A binder for this site on a DUF3906 family protein from Bacillus has to cope with mixed chemistry. Aromatic and aliphatic side chains lie among charged and polar ones across helix, strand and loop, and covering the former risks stripping water from the latter without offering a partner in return.

Target sequence: MEKYPIEFTIISPNGEVYEPDIVYITANTPDAAIQQVENEIKNRMGKYYTYKVKISMQNEEEQLALF

Starting antibody Fv: VH: EVQLVESGGGLVQPGGSLRLSCAASGFTFSSSIMNWVRQAPGKGLEWVGEIFSKAKGYTTHYAESVKGRFTISRDDSKNSLYLQMNSLKTEDTAVYYCARLVLLPPGPRTEEEIEAPWGQGTTVTVSS VL: DIVMTQTPLSLSVTPGQPASISCKSSQSILEPFFSRFPNWVLQKPGQSPQRLIYEASKRDSGVPDRFSGSGSGTDFTLKISRVEAEDVGVYYCMQIVPHLTFGQGTKLEIK

In silico complex, binder last:
């Protein structure tokens, strides 16, 4: 298992956007880490919030460390 | 000034029905998520249910204790929120409040945007 | 569902003494984000509830600076630096996402 930096953005029902935030998720794959974050957003915010979830890519060194 | 005024409470027999109203002013009601909250005598605050805006299809959600018996609706042209209560039980006896859900996105806010007053409530008594 | 657990449920305080009320919310892997939403609400005897603190630590207009909110993760605290007679009532912590969820309440009394 590895620790992945996951960036998420939450968009309120009225279209207002919270600043992106980063959490570190332990998972077997980057996709599994993304799925954990997406599931938690759905559970806590409900289906009427929208979101964007991706691996955080702050520079080439961080990106290469994920692989 | 943000205001919420509840009305329509009263004495009703078990199995009866009652309709509560909430008049809102001082904020954009049509875009707000609205809630009903109740307080039984000598007890804490309990969420009853919510209704979303028109943009979210007026979707509603309810506490398990009232699901199937209570219906929340709204009339955006009248800035009004409603609670239809059917099949009332003695445990539904409470003061009922309407409440605005205030979600604060990042950045500066005016006092009107953050205000979340409570009304005086309206009392429902379910008794034989 | 989110659970908000308050301690203590009752508190008796000599005037001028500090008071502290704790609230614990359900855990989340996104807890840093969700720690920004809790409110504190006071219901004085015979009155409707009123919000004191929003966004965990911000005082509403007209709330004295002897009230302070703090917290991170799942743990939230309301502190009153010097309790006054007007502070009696029931204090509720409240989460606002996914919907309004209240703690059990803490009754504050003057000794």
């Amino acid at each position: 298992m590895e620790k992945y930096p996951i960036e998420f953005t939450i968009i309120s029902p009225n279209g207002e956007v919270y600043e992106p935030d980063i959490v570190y998720i332990t998972a077997n794959t980057p996709d599994a880490a993304i799925q954990q974050v997406e599931n938690e957003i759905k559970n806590r915010m409900g289906k009427y919030y929208t979101y964007k979830v991706k691996i955080s890519m702050q520079n080439e060194e961080e990106q290469l460390a994920l692989f | 000034e943000v205001q919420l005024v509840e009305s329509g409470g009263g004495l009703v027999q078990p199995g009866g029905s009652l309709r509560l109203s909430c008049a809102a002013s001082g904020f954009t009601f049509s875009s707000s998520i609205m809630n009903w909250v109740r307080q039984a005598p000598g007890k804490g605050l309990e969420w009853v249910g919510e209704i979303f805006s028109k943009a979210k299809g007026y979707t509603t959600h309810y506490a398990e204790s009232v699901k199937g018996r209570f219906t929340i609706s709204r009339d955006d042209s009248k800035n009004s929120l409603y609670l239809q209560m059917n099949s009332l039980k003695t445990e539904d006896t409470a003061v009922y409040y309407c409440a605005r859900l205030v979600l604060l996105p990042p950045g500066p806010r005016t006092e009107e945007e953050i205000e979340a007053p409570w009304g005086q409530g309206t009392t429902v008594t379910v008794s034989s | 569902d989110i659970v908000m657990t308050q301690t203590p449920l009752s508190l008796s305080v000599t005037p001028g003494q500090p008071a502290s009320i704790s609230c614990k919310s359900s855990q989340s892997i996104l807890e840093p984000f969700f720690s920004r939403f809790p409110n504190w609400v006071l219901q004085k005897p015979g009155q409707s509830p009123q919000r004191l603190i929003y966004e965990a630590s911000k005082r509403d207009s007209g709330v004295p600076d002897r009230f302070s909110g703090s917290g991170s993760g799942t743990d939230f605290t309301l502190k009153i630096s010097r309790v006054e007679a007007e502070d009696v009532g029931v204090y509720y912590c409240m989460q606002i996402v996914p919907h309004l969820t209240f703690g059990q309440g803490t009754k504050l009394e003057i000794k």

Binder residues are labelled heavy or light and numbered sequentially along each chain. However plausible, the structures and binding effects described here are predictions, not measurements. Each round mutates the best design so far and is compared with it.

## Round 1: light Phe34His

With light Phe34His, in CDR-L1, predicted affinity is lower. Neither the starting design nor this more polar variant can be placed reliably on the target, so contacts offer no explanation. The phenylalanine stays.

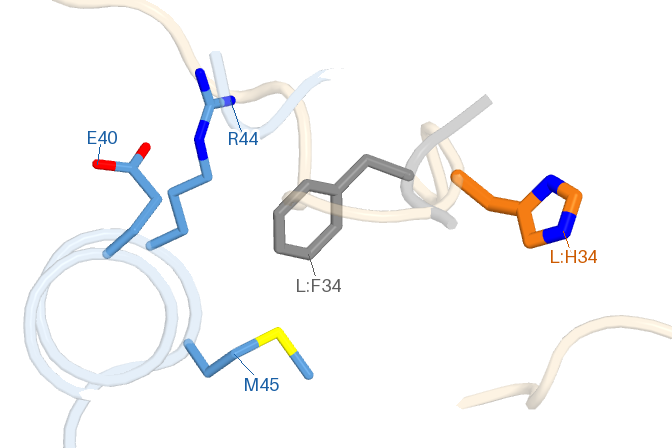
Light Phe34His, with the old side chain in gray, the new one in orange, and target Glu40, Arg44 and Met45 in blue. Throughout, dashed lines are the polar contacts of just the one model drawn; some don't hold up in repeat predictions, and the text doesn't count them.

## Round 2: heavy Arg109Ser/light Leu30Tyr

The predicted effect of heavy Arg109Ser/light Leu30Tyr is negative. The pair removes a charge from CDR-H3 and enlarges a side chain in CDR-L1, but the binding mode remains uncertain and their effects cannot be separated. Neither is kept.

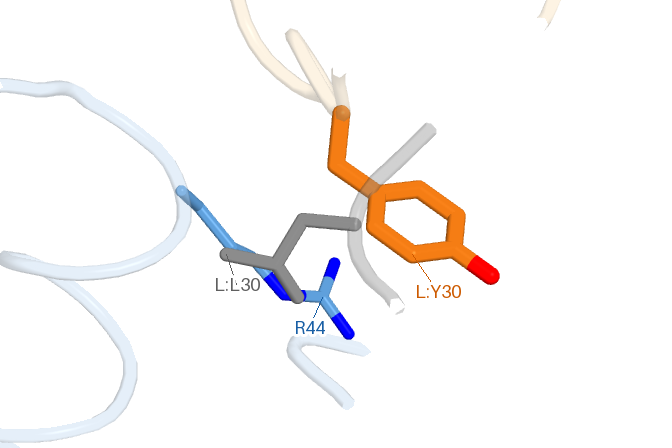
Light Leu30Tyr and target Arg44, with the old binder laid onto the new pose.

## Round 3: heavy Pro105Ser

Heavy Pro105Ser, in CDR-H3, makes computed binding go up. A defined complex now emerges, in which the serine hydrogen bonds to target Ser12, Asn14 and Glu16, and through its backbone to target Tyr18. Proline has neither a hydroxyl nor a backbone NH, so serine probably suits this polar loop better. The mutation is carried forward.

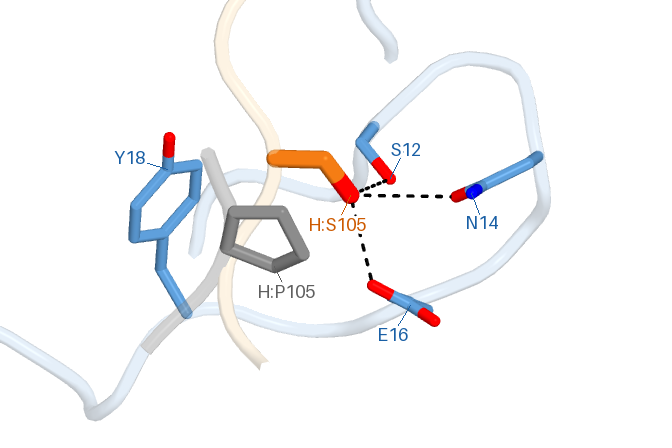
Heavy Pro105Ser with target Ser12, Asn14, Glu16 and Tyr18.

## Round 4: light Val97Ala

The light Val97Ala variant is expected to be a weaker binder. This CDR-L3 valine rests against target Arg44, Met45 and Tyr48 and makes a backbone hydrogen bond to Arg44, whereas alanine only grazes Asn43 and Arg44. Heavy Ser105 also loses its bond to target Ser12. A methyl group seems too small to fill the space, and valine is retained.

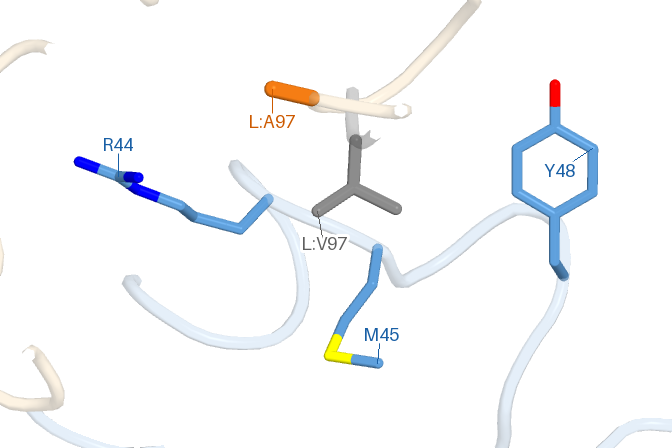
Light Val97Ala with target Arg44, Met45 and Tyr48.

## Round 5: light Phe33Leu

Light Phe33Leu leaves predicted affinity about the same. Leucine keeps the ring's contacts with target Phe8, Ile10 and Met45 but gives up Tyr18, which heavy Leu104 now touches. Heavy Ser105 loses target Ser12 and heavy Pro106 loses target Val17, at no evident net cost. An aliphatic side chain apparently serves this patch too, but with no gain, phenylalanine stays.

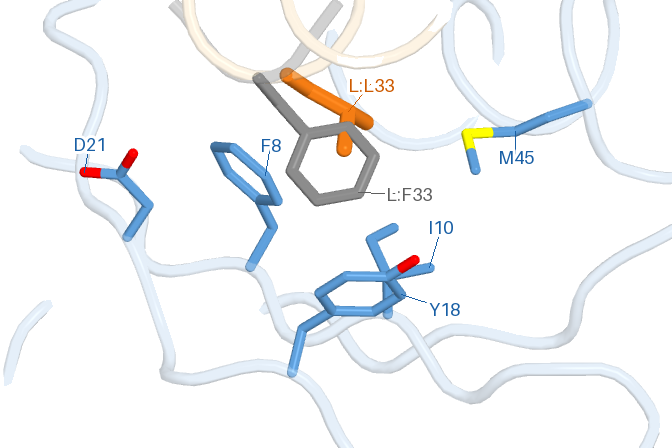
Light Phe33Leu with target Phe8, Ile10, Tyr18, Asp21 and Met45.

## Round 6: light Phe33Glu

After light Phe33Glu, computed binding goes down sharply, and the variant has no dependable placement on the target. The likely reason is that a carboxylate is costly to bury against target Phe8, Ile10, Tyr18 and Met45, a patch that accepts either nonpolar residue tried. The mutation is dropped.

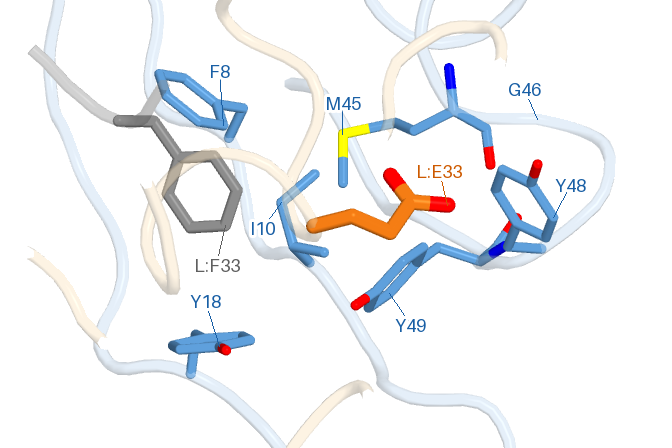
Light Phe33Glu laid onto the earlier design's pose, with target residues including Phe8, Ile10, Tyr18 and Met45.

## Round 7: heavy Phe52Ile/Leu104Pro

For heavy Phe52Ile/Leu104Pro, the predicted effect is positive. In CDR-H2, isoleucine lies against target Lys47 and Tyr48, as phenylalanine does. In CDR-H3, proline preserves the backbone hydrogen bond to target Tyr49 and adds one to Tyr18, perhaps by holding the loop in a suitable shape. Neither mutation is tested alone, so neither can take the credit. Both are carried forward.

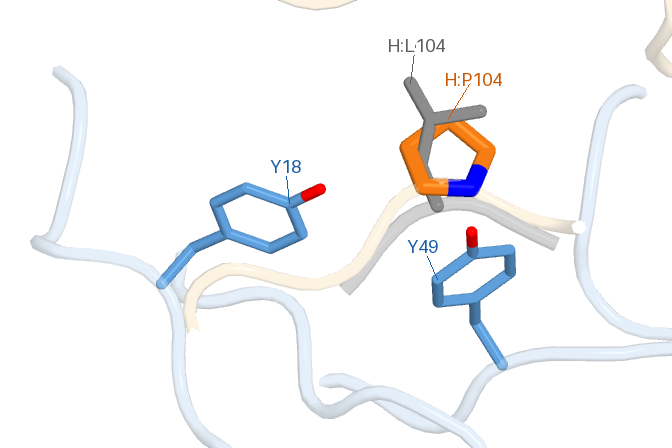
Heavy Leu104Pro with target Tyr18 and Tyr49.

## Round 8: light Pro98Val

Light Pro98Val gives a much lower predicted affinity. Both residues touch target Arg44, but proline's backbone hydrogen bonds to target Lys47 and Tyr48 give way to one with the Arg44 backbone. Light Val97 shifts from target Arg44 to Met45, and light Phe37 from target Tyr49 to Tyr18. These changes suggest that the proline ring sets the shape of CDR-L3, and it is retained.

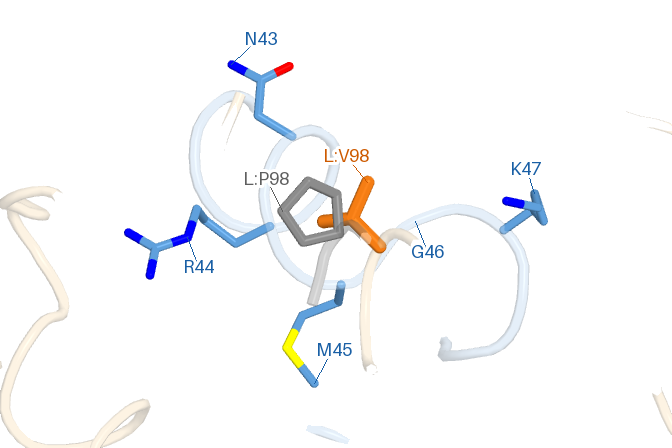
Light Pro98Val with target Asn43, Arg44, Met45, Gly46 and Lys47.

## Round 9: heavy Ile52Leu

With heavy Ile52Leu, computed binding is essentially unchanged. Leucine still meets target Tyr48 but no longer Lys47, which implies that this particular lysine contact contributes little. The best design so far keeps isoleucine.

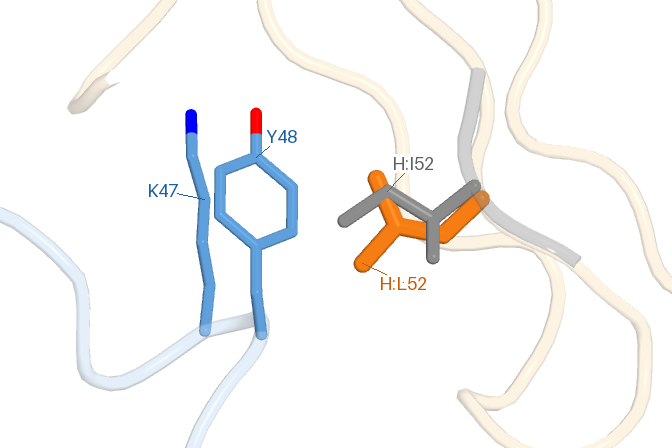
Heavy Ile52Leu with target Lys47 and Tyr48.

## Round 10: heavy Pro106Ser/light Phe34Arg

The heavy Pro106Ser/light Phe34Arg variant is expected to be a far weaker binder, and its position on the target is unresolved. Before mutation, the proline covers target Glu16, Val17 and Tyr18, and the phenylalanine covers Arg44 and Met45. Lost nonpolar surface, or repulsion between the new arginine and target Arg44, could be responsible. Both mutations are discarded.

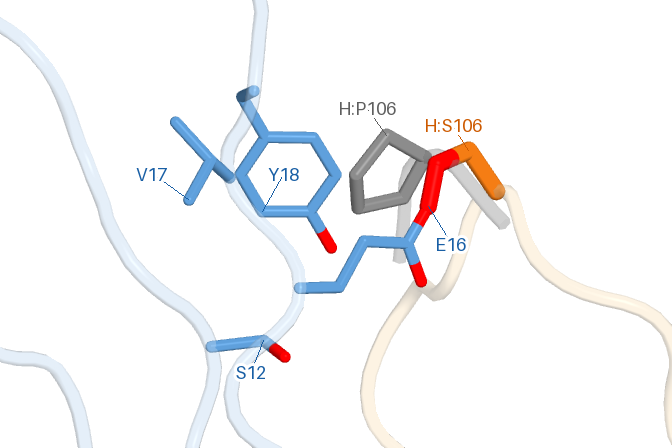
Heavy Pro106Ser with target Ser12, Glu16, Val17 and Tyr18.

## Round 11: light Pro98Lys

Light Pro98Lys has a strongly negative predicted effect. Lysine merely brushes target Asn43, Met45, Gly46 and Tyr48, without proline's hydrogen bonds. Also lost are the light Arg36 salt bridge to target Asp21, the light Phe37 contact with target Tyr49, and the light Val97 bond to target Arg44. Since valine also fares badly, the missing ring is a likelier cause than the charge alone. Proline stays.

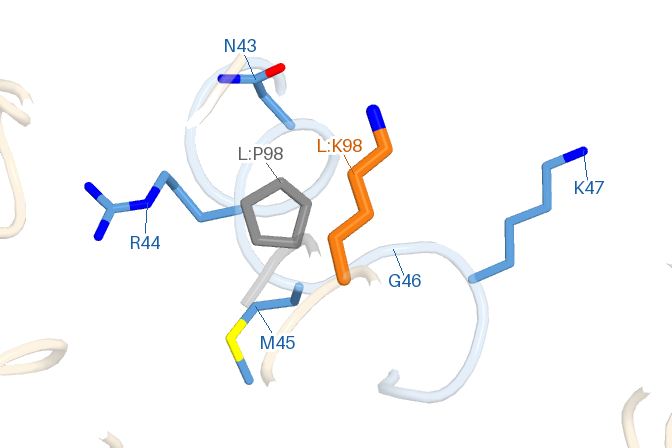
Light Pro98Lys with target Asn43, Arg44, Met45, Gly46 and Lys47.

## Round 12: light Pro32Lys

With light Pro32Lys, predicted affinity is higher. This CDR-L1 proline has no consistent contact with the target, and lysine only just reaches target Asp21. Meanwhile, light Phe34 gains contact with target Glu40, and light Arg36 loses its salt bridge to target Asp21. A freer loop or a favorable charge may help, but the contacts do not clearly explain the gain. The lysine is carried forward.

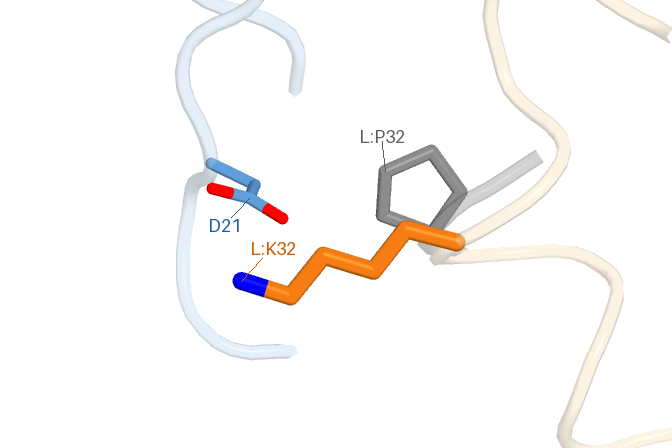
Light Pro32Lys with target Asp21.

## Round 13: light Phe37Tyr/Val97Asp

Light Phe37Tyr/Val97Asp sends computed binding steeply down. Tyrosine scarcely reaches target Met45 and Tyr49, where phenylalanine sits snugly. Aspartate forms a salt bridge with target Arg44 but lacks valine's backbone bond to it and its contact with target Tyr48. Among other shifts, CDR-H3 loses hydrogen bonds to target Ser12 and Glu16. The salt bridge apparently cannot offset the disturbed packing, though either mutation could be at fault. Neither is kept.

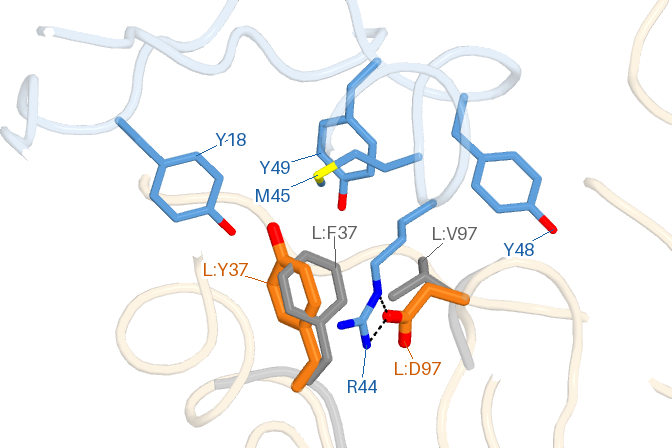
Light Phe37Tyr/Val97Asp with target Tyr18, Arg44, Met45, Tyr48 and Tyr49.

## Round 14: heavy Pro106Trp/light Phe33Tyr

For heavy Pro106Trp/light Phe33Tyr, predicted affinity is far lower, and no trustworthy complex emerges. Tryptophan may be too bulky for proline's place against target Glu16, Val17 and Tyr18, or tyrosine may bury a hydroxyl beside target Phe8 and Ile10. The two possibilities cannot be told apart, and the pair is rejected.

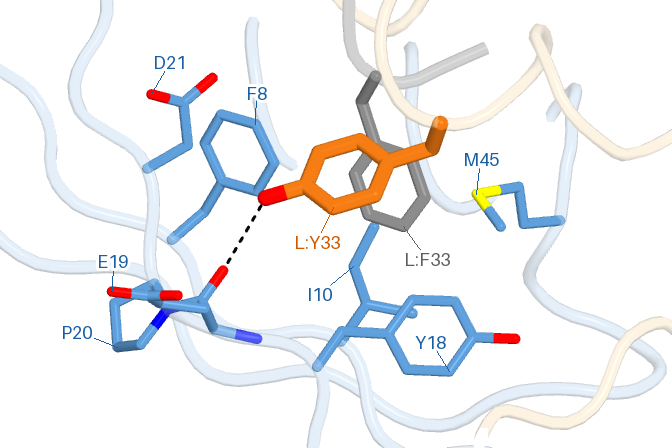
Light Phe33Tyr with target residues including Phe8, Ile10, Tyr18 and Met45.

## Round 15: heavy Pro106Phe

Heavy Pro106Phe is expected to give a much weaker binder. Of proline's partners, target Glu16, Val17 and Tyr18, phenylalanine keeps only Tyr18. Heavy Ser105 loses its bonds to target Ser12 and Tyr18, and light Arg36 also parts from that tyrosine. The compact proline probably both fits this loop and positions the neighboring serine, and it stays.

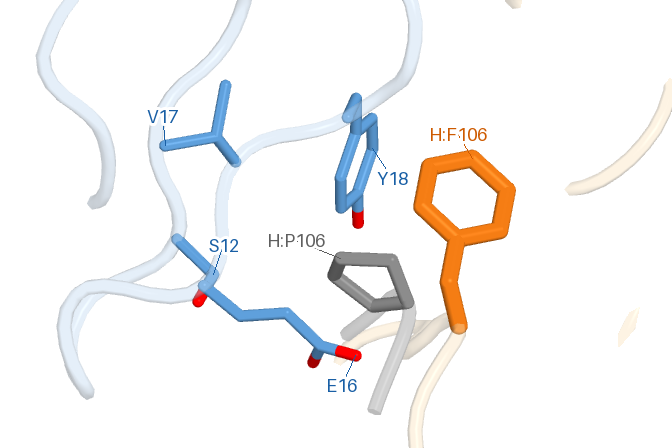
Heavy Pro106Phe with target Ser12, Glu16, Val17 and Tyr18.

## The best design and what the target favors

The best design overall is that of round 12, which carries heavy Phe52Ile/Leu104Pro/Pro105Ser and light Pro32Lys. Its predicted affinity is far higher than that of the start, although confidence in its modelled interface is only moderate.

Its sequence: VH: EVQLVESGGGLVQPGGSLRLSCAASGFTFSSSIMNWVRQAPGKGLEWVGEIISKAKGYTTHYAESVKGRFTISRDDSKNSLYLQMNSLKTEDTAVYYCARLVLPSPGPRTEEEIEAPWGQGTTVTVSS VL: DIVMTQTPLSLSVTPGQPASISCKSSQSILEKFFSRFPNWVLQKPGQSPQRLIYEASKRDSGVPDRFSGSGSGTDFTLKISRVEAEDVGVYYCMQIVPHLTFGQGTKLEIK

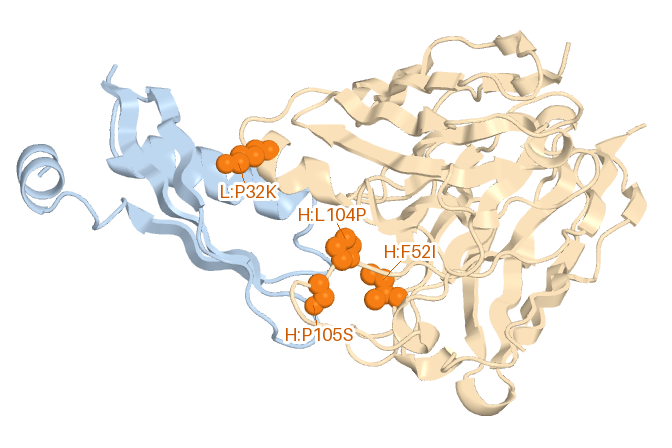
The whole final complex, with the target in pale blue, the binder in pale orange, and side chains that differ from the start as orange spheres.

At the target loop from Ser12 to Tyr18, the predictions favor a small hydrogen-bonding side chain, heavy Ser105, followed by the compact heavy Pro106. Over the target's strands and helix they favor nonpolar CDR-L1 residues: light Ile29, Leu30, Phe34 and Phe37, with phenylalanine or leucine at light position 33. Along target Arg44 to Tyr49, they favor light Val97 and Pro98 for packing and backbone hydrogen bonds, and isoleucine or leucine at heavy position 52.

The changes to avoid, on these predictions, are charged or polar groups at the nonpolar contacts, a smaller side chain at light position 97, and large aromatics at heavy position 106. Proline has to be judged site by site: computed binding benefits from replacing it at heavy position 105 and light position 32, and from keeping it at heavy position 106 and light position 98.